# Tuning a minibinder against an archaeal transcriptional regulator

The target is a transcriptional regulator from Archaea, possibly a single domain of it.

Target sequence: MDTKTITKPKLTMEAYMELSKKWAVFLLKDMFLGAKRFNDFLEVHPEISNRVLSDQLKGLEKYGYIKKIIVSTTPLKAEYELDELGLSLNKMLYEKAMWAIKHGLGSRNDNYFKGKDIEKAFGIKK

Starting binder sequence: PSGRDSPAARREMAELRRLLSELLRQVSDPEVKAAVESAMEYPGKESAGNVHDSLGADQPDQADRPEIRALMRRIQRAGDRTERADAQ

Modelled complex:
């Protein structure tokens, strides 16, 4: 069995359309800014239901935008991190965030990430 | 030792173990089961968060139930008592 076939999801219209789901782009942005655990996303976006958040994180994981990793087994602790496809969105998401800030379209929860160096968080080299 | 081993503290720990055992029988996802088992062994803020994280991620309809939130607070309180005992 070829491990490439098992470990790399197809890049298809379905994977691309995953970014059109209501929270997908915001969840990826939050991860660049430091969100790691399921409840971090709920704190940033208290209006998201557990059902919707679970479904959208699973979709992002399925298509290679993010991955879930075990960081401790005593006690069990899991975190989400950006995976290959998610990391590749850094410049697009940075420009979107800067555009939103410029036009006063920021989130009510911007204080959650207050003090973050946005350029560093997105890996923007000057 | 009387505050940490009071009849009230023993009742609280007994109720916590009962609730975690019941939750363990109700959940089906392997990661959720592992998180609950870990909280039984290592109660505290971290394991409470891990149980809630795993419920939200894999069995999300359960994560909003009032008894789950109360259970998370109980796990956290149990860990606070353990941490104080270990520090002494």
């Amino acid at each position: 069995m070829d491990t490439k076939t098992i470990t790399k999801p197809k890049l298809t219209m379905e994977a691309y359309m995953e970014l059109s789901k209501k929270w997908a782009v915001f969840l990826l942005k939050d991860m660049f800014l430091g969100a790691k655990r399921f409840n971090d996303f709920l704190e940033v976006h208290p209006e998201i239901s557990n059902r919707v958040l679970s479904d959208q994180l699973k979709g992002l994981e399925k298509y290679g935008y993010i991955k879930k990793i075990i960081v401790s087994t005593t006690p069990l602790k899991a975190e989400y991190e950006l995976d290959e496809l998610g990391l590749s969105l850094n410049k697009m998401l940075y420009e979107k965030a800067m555009w939103a800030i410029k036009h006063g379209l920021g989130s009510r929860n911007d204080n959650y990430f207050k003090g973050k160096d946005i350029e560093k968080a997105f890996g923007i080299k000057k | 030792p009387s505050g940490r081993d009071s009849p009230a503290a023993r009742r609280e720990m007994a109720e916590l173990r009962r609730l975690l055992s019941e939750l363990l029988r109700q959940v089906s996802d392997p990661e959720v089961k592992a998180a609950v088992e870990s909280a039984m062994e290592y109660p505290g803020k971290e394991s409470a968060g891990n149980v809630h994280d795993s419920l939200g991620a894999d069995q999300p309809d359960q994560a909003d139930r009032p008894e789950i939130r109360a259970l998370m607070r109980r796990i956290q309180r149990a860990g606070d008592r353990t941490e104080r005992a270990d520090a002494q």

All structures here are predicted, and every verdict on binding is computed from them rather than measured.

## 1. S2P, N50D and D58E

The first candidate combines S2P, N50D and D58E and is predicted to strengthen binding greatly over the starting design. On binder helix 3, Asn50 hydrogen-bonds to target Arg37 and the backbone of target Leu76. Asp50 gives up the backbone bond but forms a salt bridge with Arg37. Binder Glu58 keeps its predecessor's bridge to target Lys68, while position 2 stays clear of the target. No swap can be credited alone. All three carry forward into the reference, the best design so far, against which each new candidate is judged.

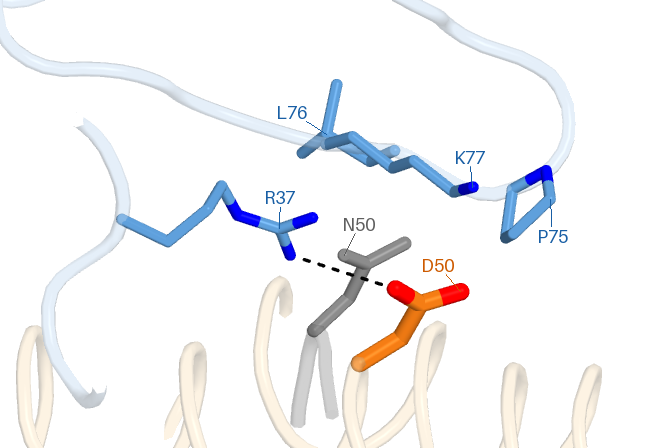
N50D near target Arg37, Leu76 and Lys77, with the old side chain in gray, the new one in orange and target residues in blue. In every panel, a dashed line is a polar contact in that particular model; the text counts only contacts that most of the models share.

## 2. G56R and I68M

Adding G56R and I68M is predicted to strengthen binding. Binder Gly56, in helix 3, only grazes the target, whereas Arg56 lies against target Phe38, Leu42 and Asn50 and hydrogen-bonds to target Asn39, which binder His52 releases. Arginine offers a long nonpolar stem with a polar tip, a plausible match for this mixed surface. Binder position 68 makes no lasting contact, so Arg56 is the likelier contributor. Both swaps enter the reference.

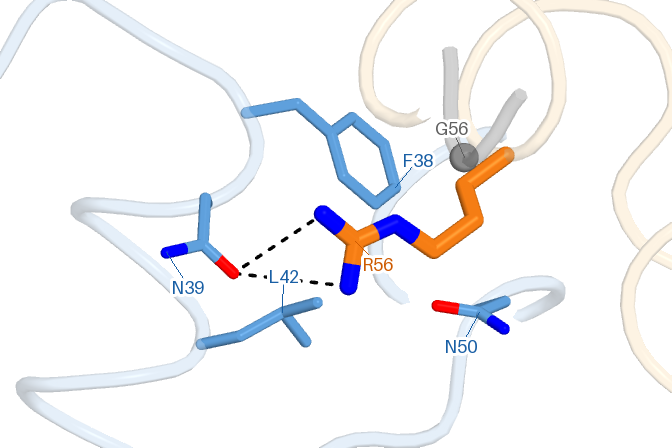
G56R beside target Phe38, Asn39, Leu42 and Asn50.

## 3. E46Y, D50W and P60N

Together, E46Y, D50W and P60N are predicted to weaken binding sharply. In the reference, binder Glu46 and Asp50 pair with target Lys77 and Arg37, and binder Pro60 rests on target Asn50, Arg51 and Ser54. Neutral aromatics cannot form those salt bridges, which may matter, but the candidate has no reliable docked structure to inspect. The reference stands.

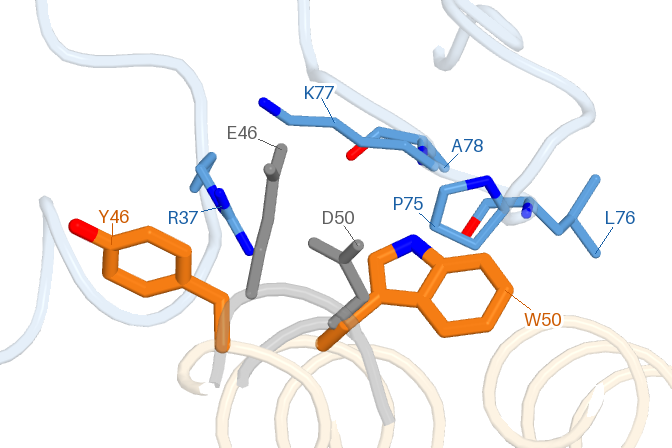
D50W and E46Y overlaid on the reference pose near target Arg37, Pro75 and Lys77.

## 4. A8E and D50N

A candidate with A8E and D50N is predicted to weaken binding greatly and is dropped. The amide at binder position 50 lacks the charge that pairs with target Arg37, while Ala8, in helix 1, has no stable target contact to lose. The model cannot place this binder with confidence, leaving either swap a possible cause.

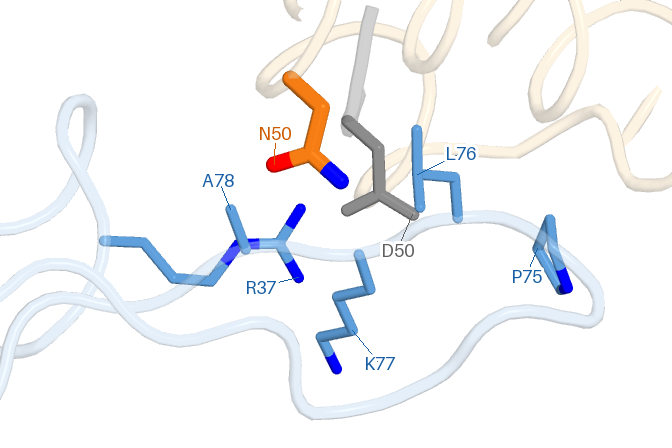
D50N superimposed on the reference pose beside target Arg37, Leu76 and Lys77.

## 5. E31Q and D50R

E31Q with D50R is also predicted to weaken binding by a wide margin. The first neutralizes the helix 2 partner of target Lys68, and the second puts a positive charge where binder Asp50 meets target Arg37 and Lys77. Lost attraction and added repulsion are reasonable inferences, though no dependable pose supports them. Neither swap is kept.

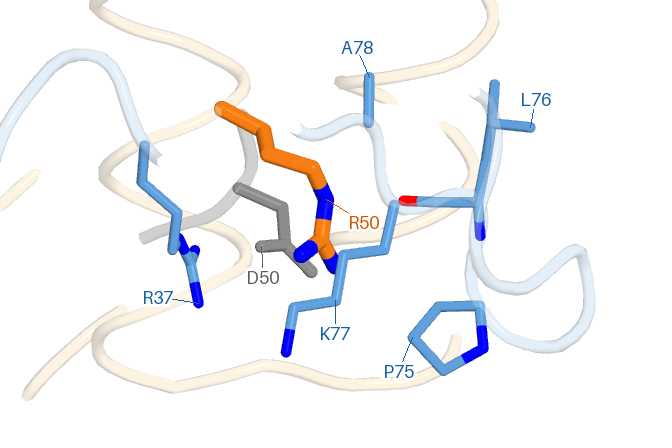
D50R laid onto the reference pose near target Arg37 and Lys77.

## 6. A34I, D50N and D64S

The swaps A34I, D50N and D64S are predicted to weaken binding severely. Besides removing the charge facing target Arg37, they enlarge binder Ala34, which just brushes target Leu76, and shorten binder Asp64, which hydrogen-bonds to target Asn50. The docking is too uncertain to separate these effects, and the candidate is set aside.

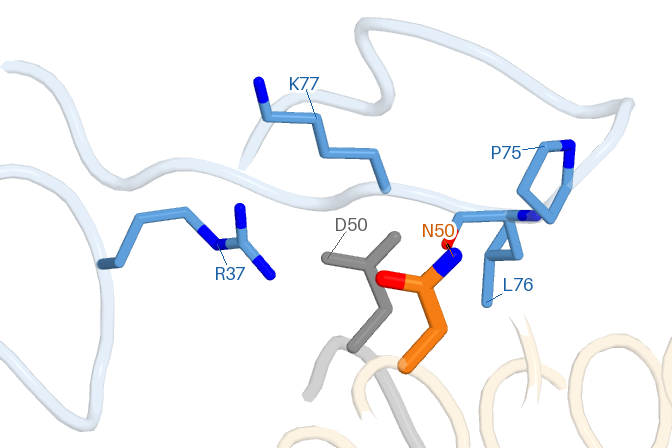
D50N next to target Arg37, Leu76 and Lys77.

## 7. P60E and D64L

Changing binder helix 4 with P60E and D64L is predicted to weaken binding greatly. Glutamate replaces the compact proline ring that sits on target Asn50, Arg51 and Ser54, and leucine's side chain cannot reproduce the hydrogen bond from binder Asp64 to target Asn50. Either loss could count, but no trustworthy complex emerges. The reference is unchanged.

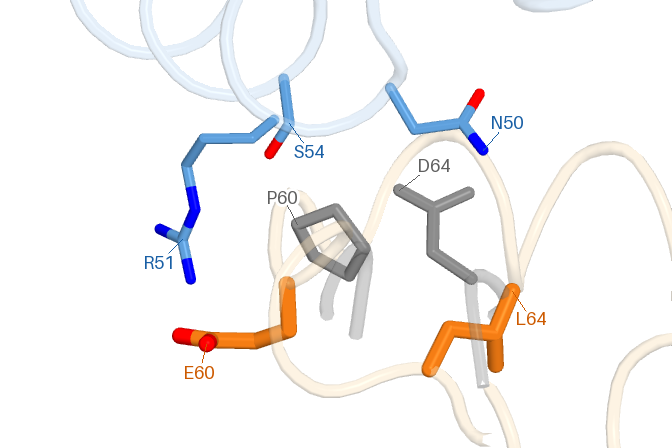
P60E and D64L overlaid on the reference pose by target Asn50, Arg51 and Ser54.

## 8. D50N and D86Y

Paired with D86Y, D50N is predicted to strengthen binding, and both swaps join the reference. Binder Asn50 trades the Arg37 salt bridge for a hydrogen bond to the backbone of target Leu76, still leaning on target Lys77. Binder Glu46 gains packing against target Pro75, and binder Arg56 against target Asn39. Tyr86, in binder helix 5, stays off the interface.

A negative charge at binder position 50 is evidently dispensable. The contacts do not explain why the same swap fares so differently in candidate 4, where its companion also starts outside the interface.

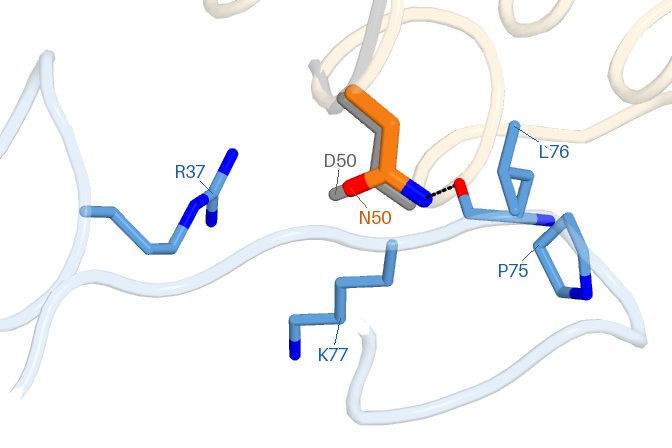
D50N alongside target Arg37, Pro75, Leu76 and Lys77.

## 9. E58D and P60F

With E58D and P60F, the changes are predicted to weaken binding. Like Glu58, binder Asp58 bridges to target Lys58 and Lys68, and Phe60 covers the same target Asn50, Arg51 and Ser54 as the proline. Since the partners are unchanged, they do not explain the decline. Shorter reach or lost proline rigidity might, but that is conjecture. The reference keeps Glu58 and Pro60.

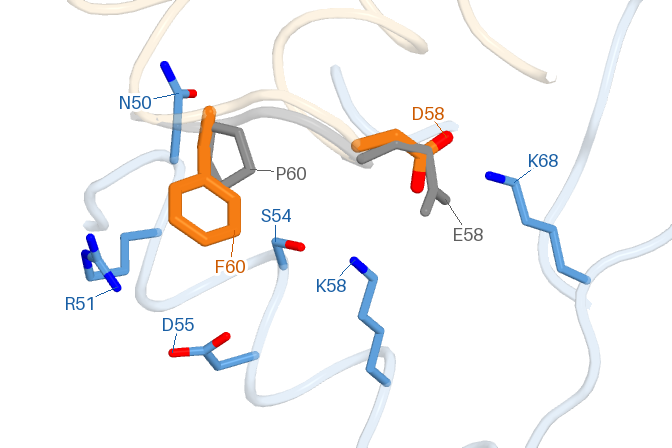
P60F and E58D with target Asn50, Arg51, Ser54, Lys58 and Lys68.

## 10. G49R, R56K and D61E

The combination of G49R, R56K and D61E is predicted to weaken binding drastically and is discarded. Binder Gly49 lies close to target Arg37, so an arginine there could bring crowding and repulsion. Lysine keeps the charge of binder Arg56 but lacks its flat guanidinium group, and D61E lengthens the partner of target Arg51. With the pose unresolved, none can be singled out.

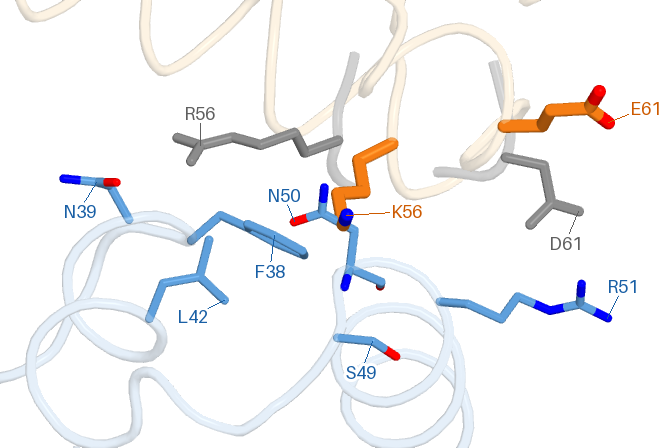
R56K and D61E placed on the reference pose near target Phe38, Asn39, Leu42 and Arg51.

## 11. S38M, E46Q and A63V

Introducing S38M, E46Q and A63V is predicted to weaken binding greatly. Methionine lacks the hydroxyl through which binder Ser38 can bond to the backbone of target Leu76, and glutamine lacks the charge that binder Glu46 presents to target Lys77. Valine adds bulk at a glancing contact with target Asn50. These remain possible causes, as the binder finds no convincing placement. The reference holds.

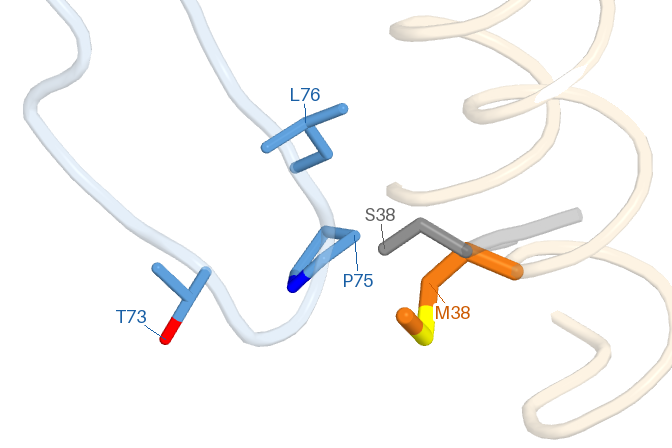
S38M beside target Thr73, Pro75 and Leu76.

## 12. A57H and P60K

A57H and P60K together are predicted to weaken binding sharply, and neither is retained. Binder Ala57 sits against target Phe38 while its backbone hydrogen-bonds to target Ser54, an approach that may leave little room for histidine. Lysine at binder position 60 would bring positive charge near target Arg51. Both readings rest on the reference, because the candidate's own docking is unreliable.

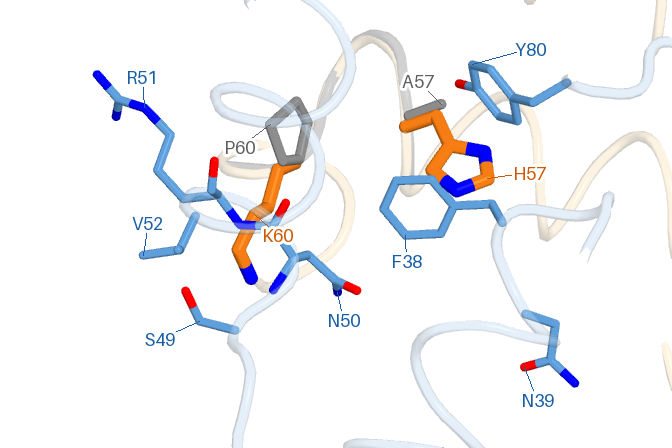
A57H and P60K superimposed on the reference pose near target Phe38, Asn50 and Arg51.

## 13. R56L and D61E

The candidate carrying R56L and D61E is predicted to weaken binding. Binder Leu56 still touches target Phe38 and Asn50 but loses target Leu42 and the hydrogen bond to target Asn39. Binder Glu61 preserves the salt bridge to target Arg51 and adds packing there. The loss therefore seems to lie at position 56, where a hydrophobic side chain supplies only part of what arginine does. The reference stays.

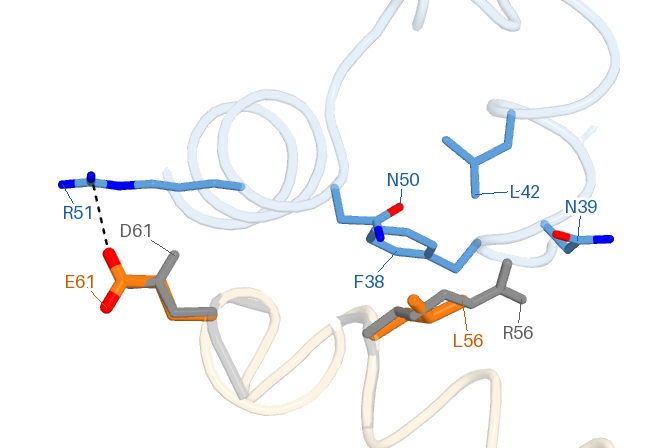
R56L and D61E among target Phe38, Asn39, Leu42, Asn50 and Arg51.

## 14. S47E, N50D and D61K

S47E, N50D and D61K are jointly predicted to weaken binding greatly. The small binder Ser47, which touches target Pro75, becomes large and charged, and the acid facing target Arg51 becomes a base. Since earlier references accommodate Asp50, these two swaps are the stronger suspects, although no credible pose is available. All three are left behind.

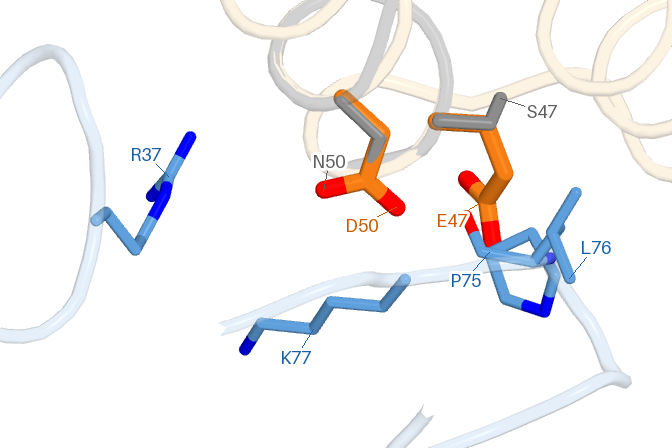
N50D and S47E overlaid on the reference pose near target Arg37, Pro75 and Lys77.

## 15. Y42F and D53Y

Making Y42F and D53Y is predicted to weaken binding substantially, so the reference remains. In the binder loop, Phe42 rests on target Thr74 and Pro75 just as tyrosine does. In helix 3, Tyr53 touches target Arg37 and Asn39 but forfeits aspartate's salt bridge to Arg37, its hydrogen bond to the Asn39 backbone and its packing on target Phe38. Binder Arg56 also loses contact with target Leu42. The missing carboxylate is the likelier explanation.

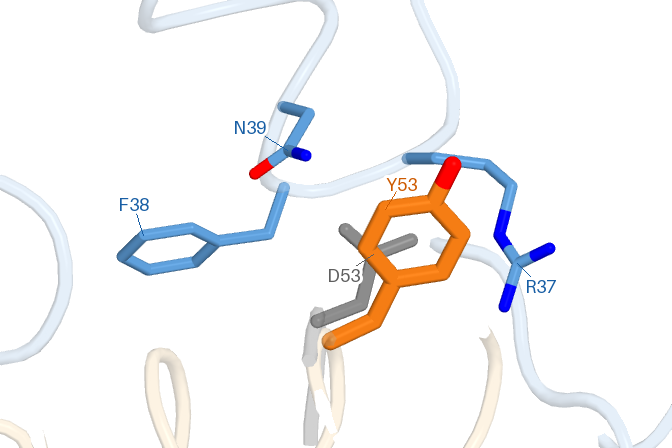
D53Y facing target Arg37, Phe38 and Asn39.

## 16. Y42W and D61G

Y42W plus D61G is predicted to weaken binding greatly. Binder Trp42 no longer rests on target Thr74 and Pro75, and Gly61 has no side chain to pair with target Arg51. Binder Asp53, though unchanged, loses its bonds to target Arg37 and the Asn39 backbone, suggesting that the whole binder shifts. Neither swap carries forward.

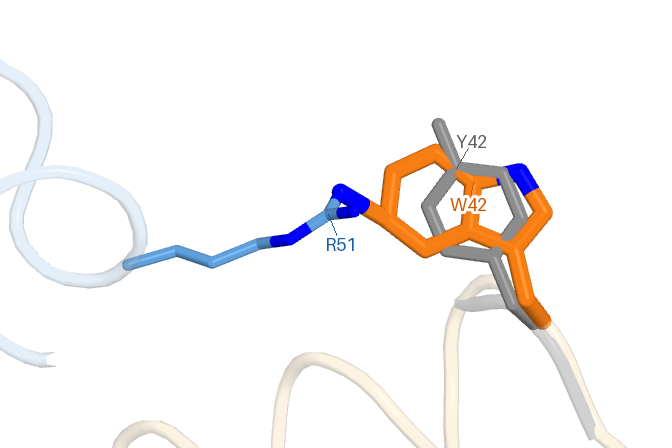
Y42W, with the old binder laid onto the new pose and target Arg51 shown.

## 17. E46F and E58W

The aromatic swaps E46F and E58W are predicted to weaken binding markedly and are rejected. Binder Phe46 loses steady contact with target Pro75 and Lys77. Binder Trp58 packs against target Lys58 and Lys68 but cannot form glutamate's salt bridges. Packing alone appears to be a poor substitute for charge pairing with these lysines, though the share of each swap is unknown.

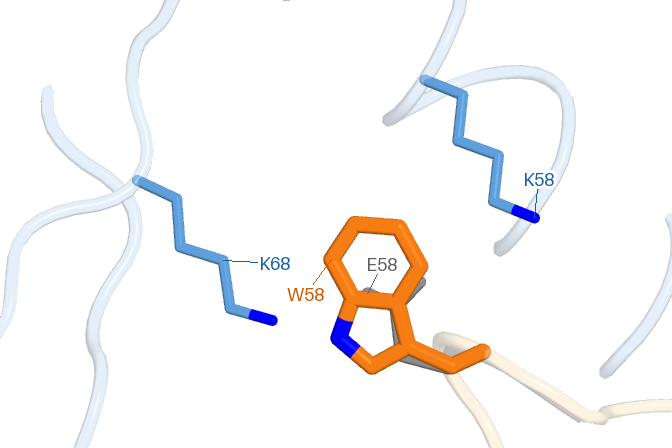
E58W beside target Lys58 and Lys68.

## 18. E46V and D53E

E46V with D53E is predicted to weaken binding. Binder Val46 loses the salt bridge to target Lys77 and only skims target Pro75. Binder Glu53 keeps aspartate's bonds to target Arg37 and the Asn39 backbone and adds further bonding to Asn39, yet binder Arg56 loses packing on target Asn39 and Leu42. Either the missing charge or the disturbed arginine could be responsible. The reference is retained.

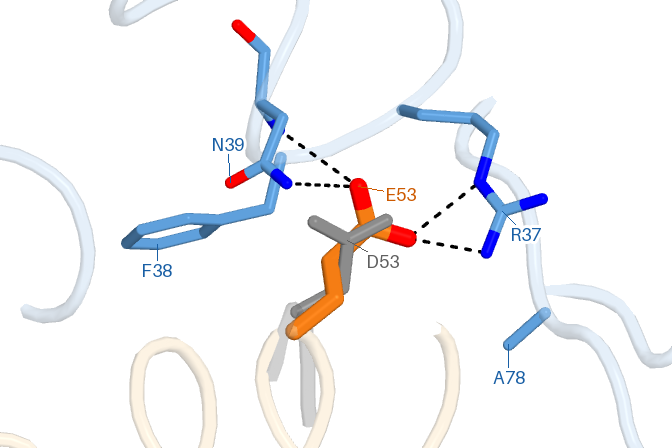
D53E near target Arg37, Phe38 and Asn39.

## The resulting design and what the target favors

The best design overall is candidate 8. It differs from the start by S2P, G56R, D58E, I68M and D86Y, with binder position 50 back at asparagine. Its interface is modelled with confidence, and the changes are predicted to strengthen binding greatly over the starting design.

Final binder sequence: PPGRDSPAARREMAELRRLLSELLRQVSDPEVKAAVESAMEYPGKESAGNVHDSLRAEQPDQADRPEMRALMRRIQRAGDRTERAYAQ

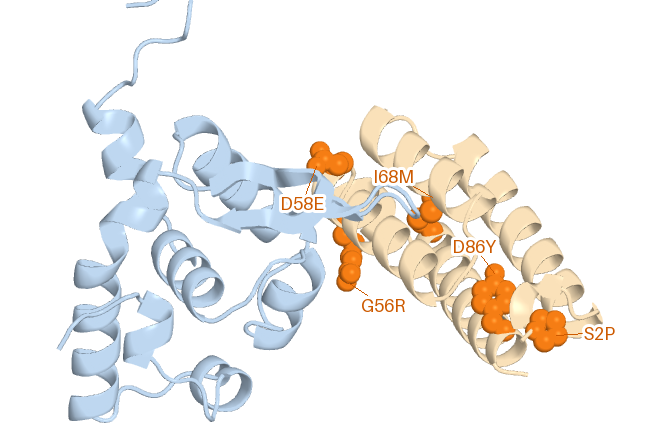
The final complex, with the target in pale blue, the binder in pale orange and side chains that differ from the start as orange spheres.

The predictions favor acidic side chains opposite the target's basic ones. Binder Asp53 meets target Arg37, Glu46 meets Lys77, Asp61 meets Arg51, and Glu58 meets Lys58 and Lys68, the latter shared with binder Glu31. At binder position 56 they favor arginine, which spans target Phe38, Leu42 and Asn50 while hydrogen-bonding to Asn39.

Compact residues suit the close approaches: binder Ala57 on target Phe38, and binder Pro60 and Asp64 by target Asn50. The target loop from Thr74 to Leu76 is served by binder Ser38, Ser47 and the ring of Tyr42. Binder position 50 accommodates asparagine or aspartate, depending on the rest of the sequence.

Because swaps always come in groups, these preferences are inferences. On that footing, the predictions argue against neutralizing or reversing the salt-bridging acids of the final design, replacing Arg56 or Pro60, and putting bulky side chains at binder positions 50 and 57.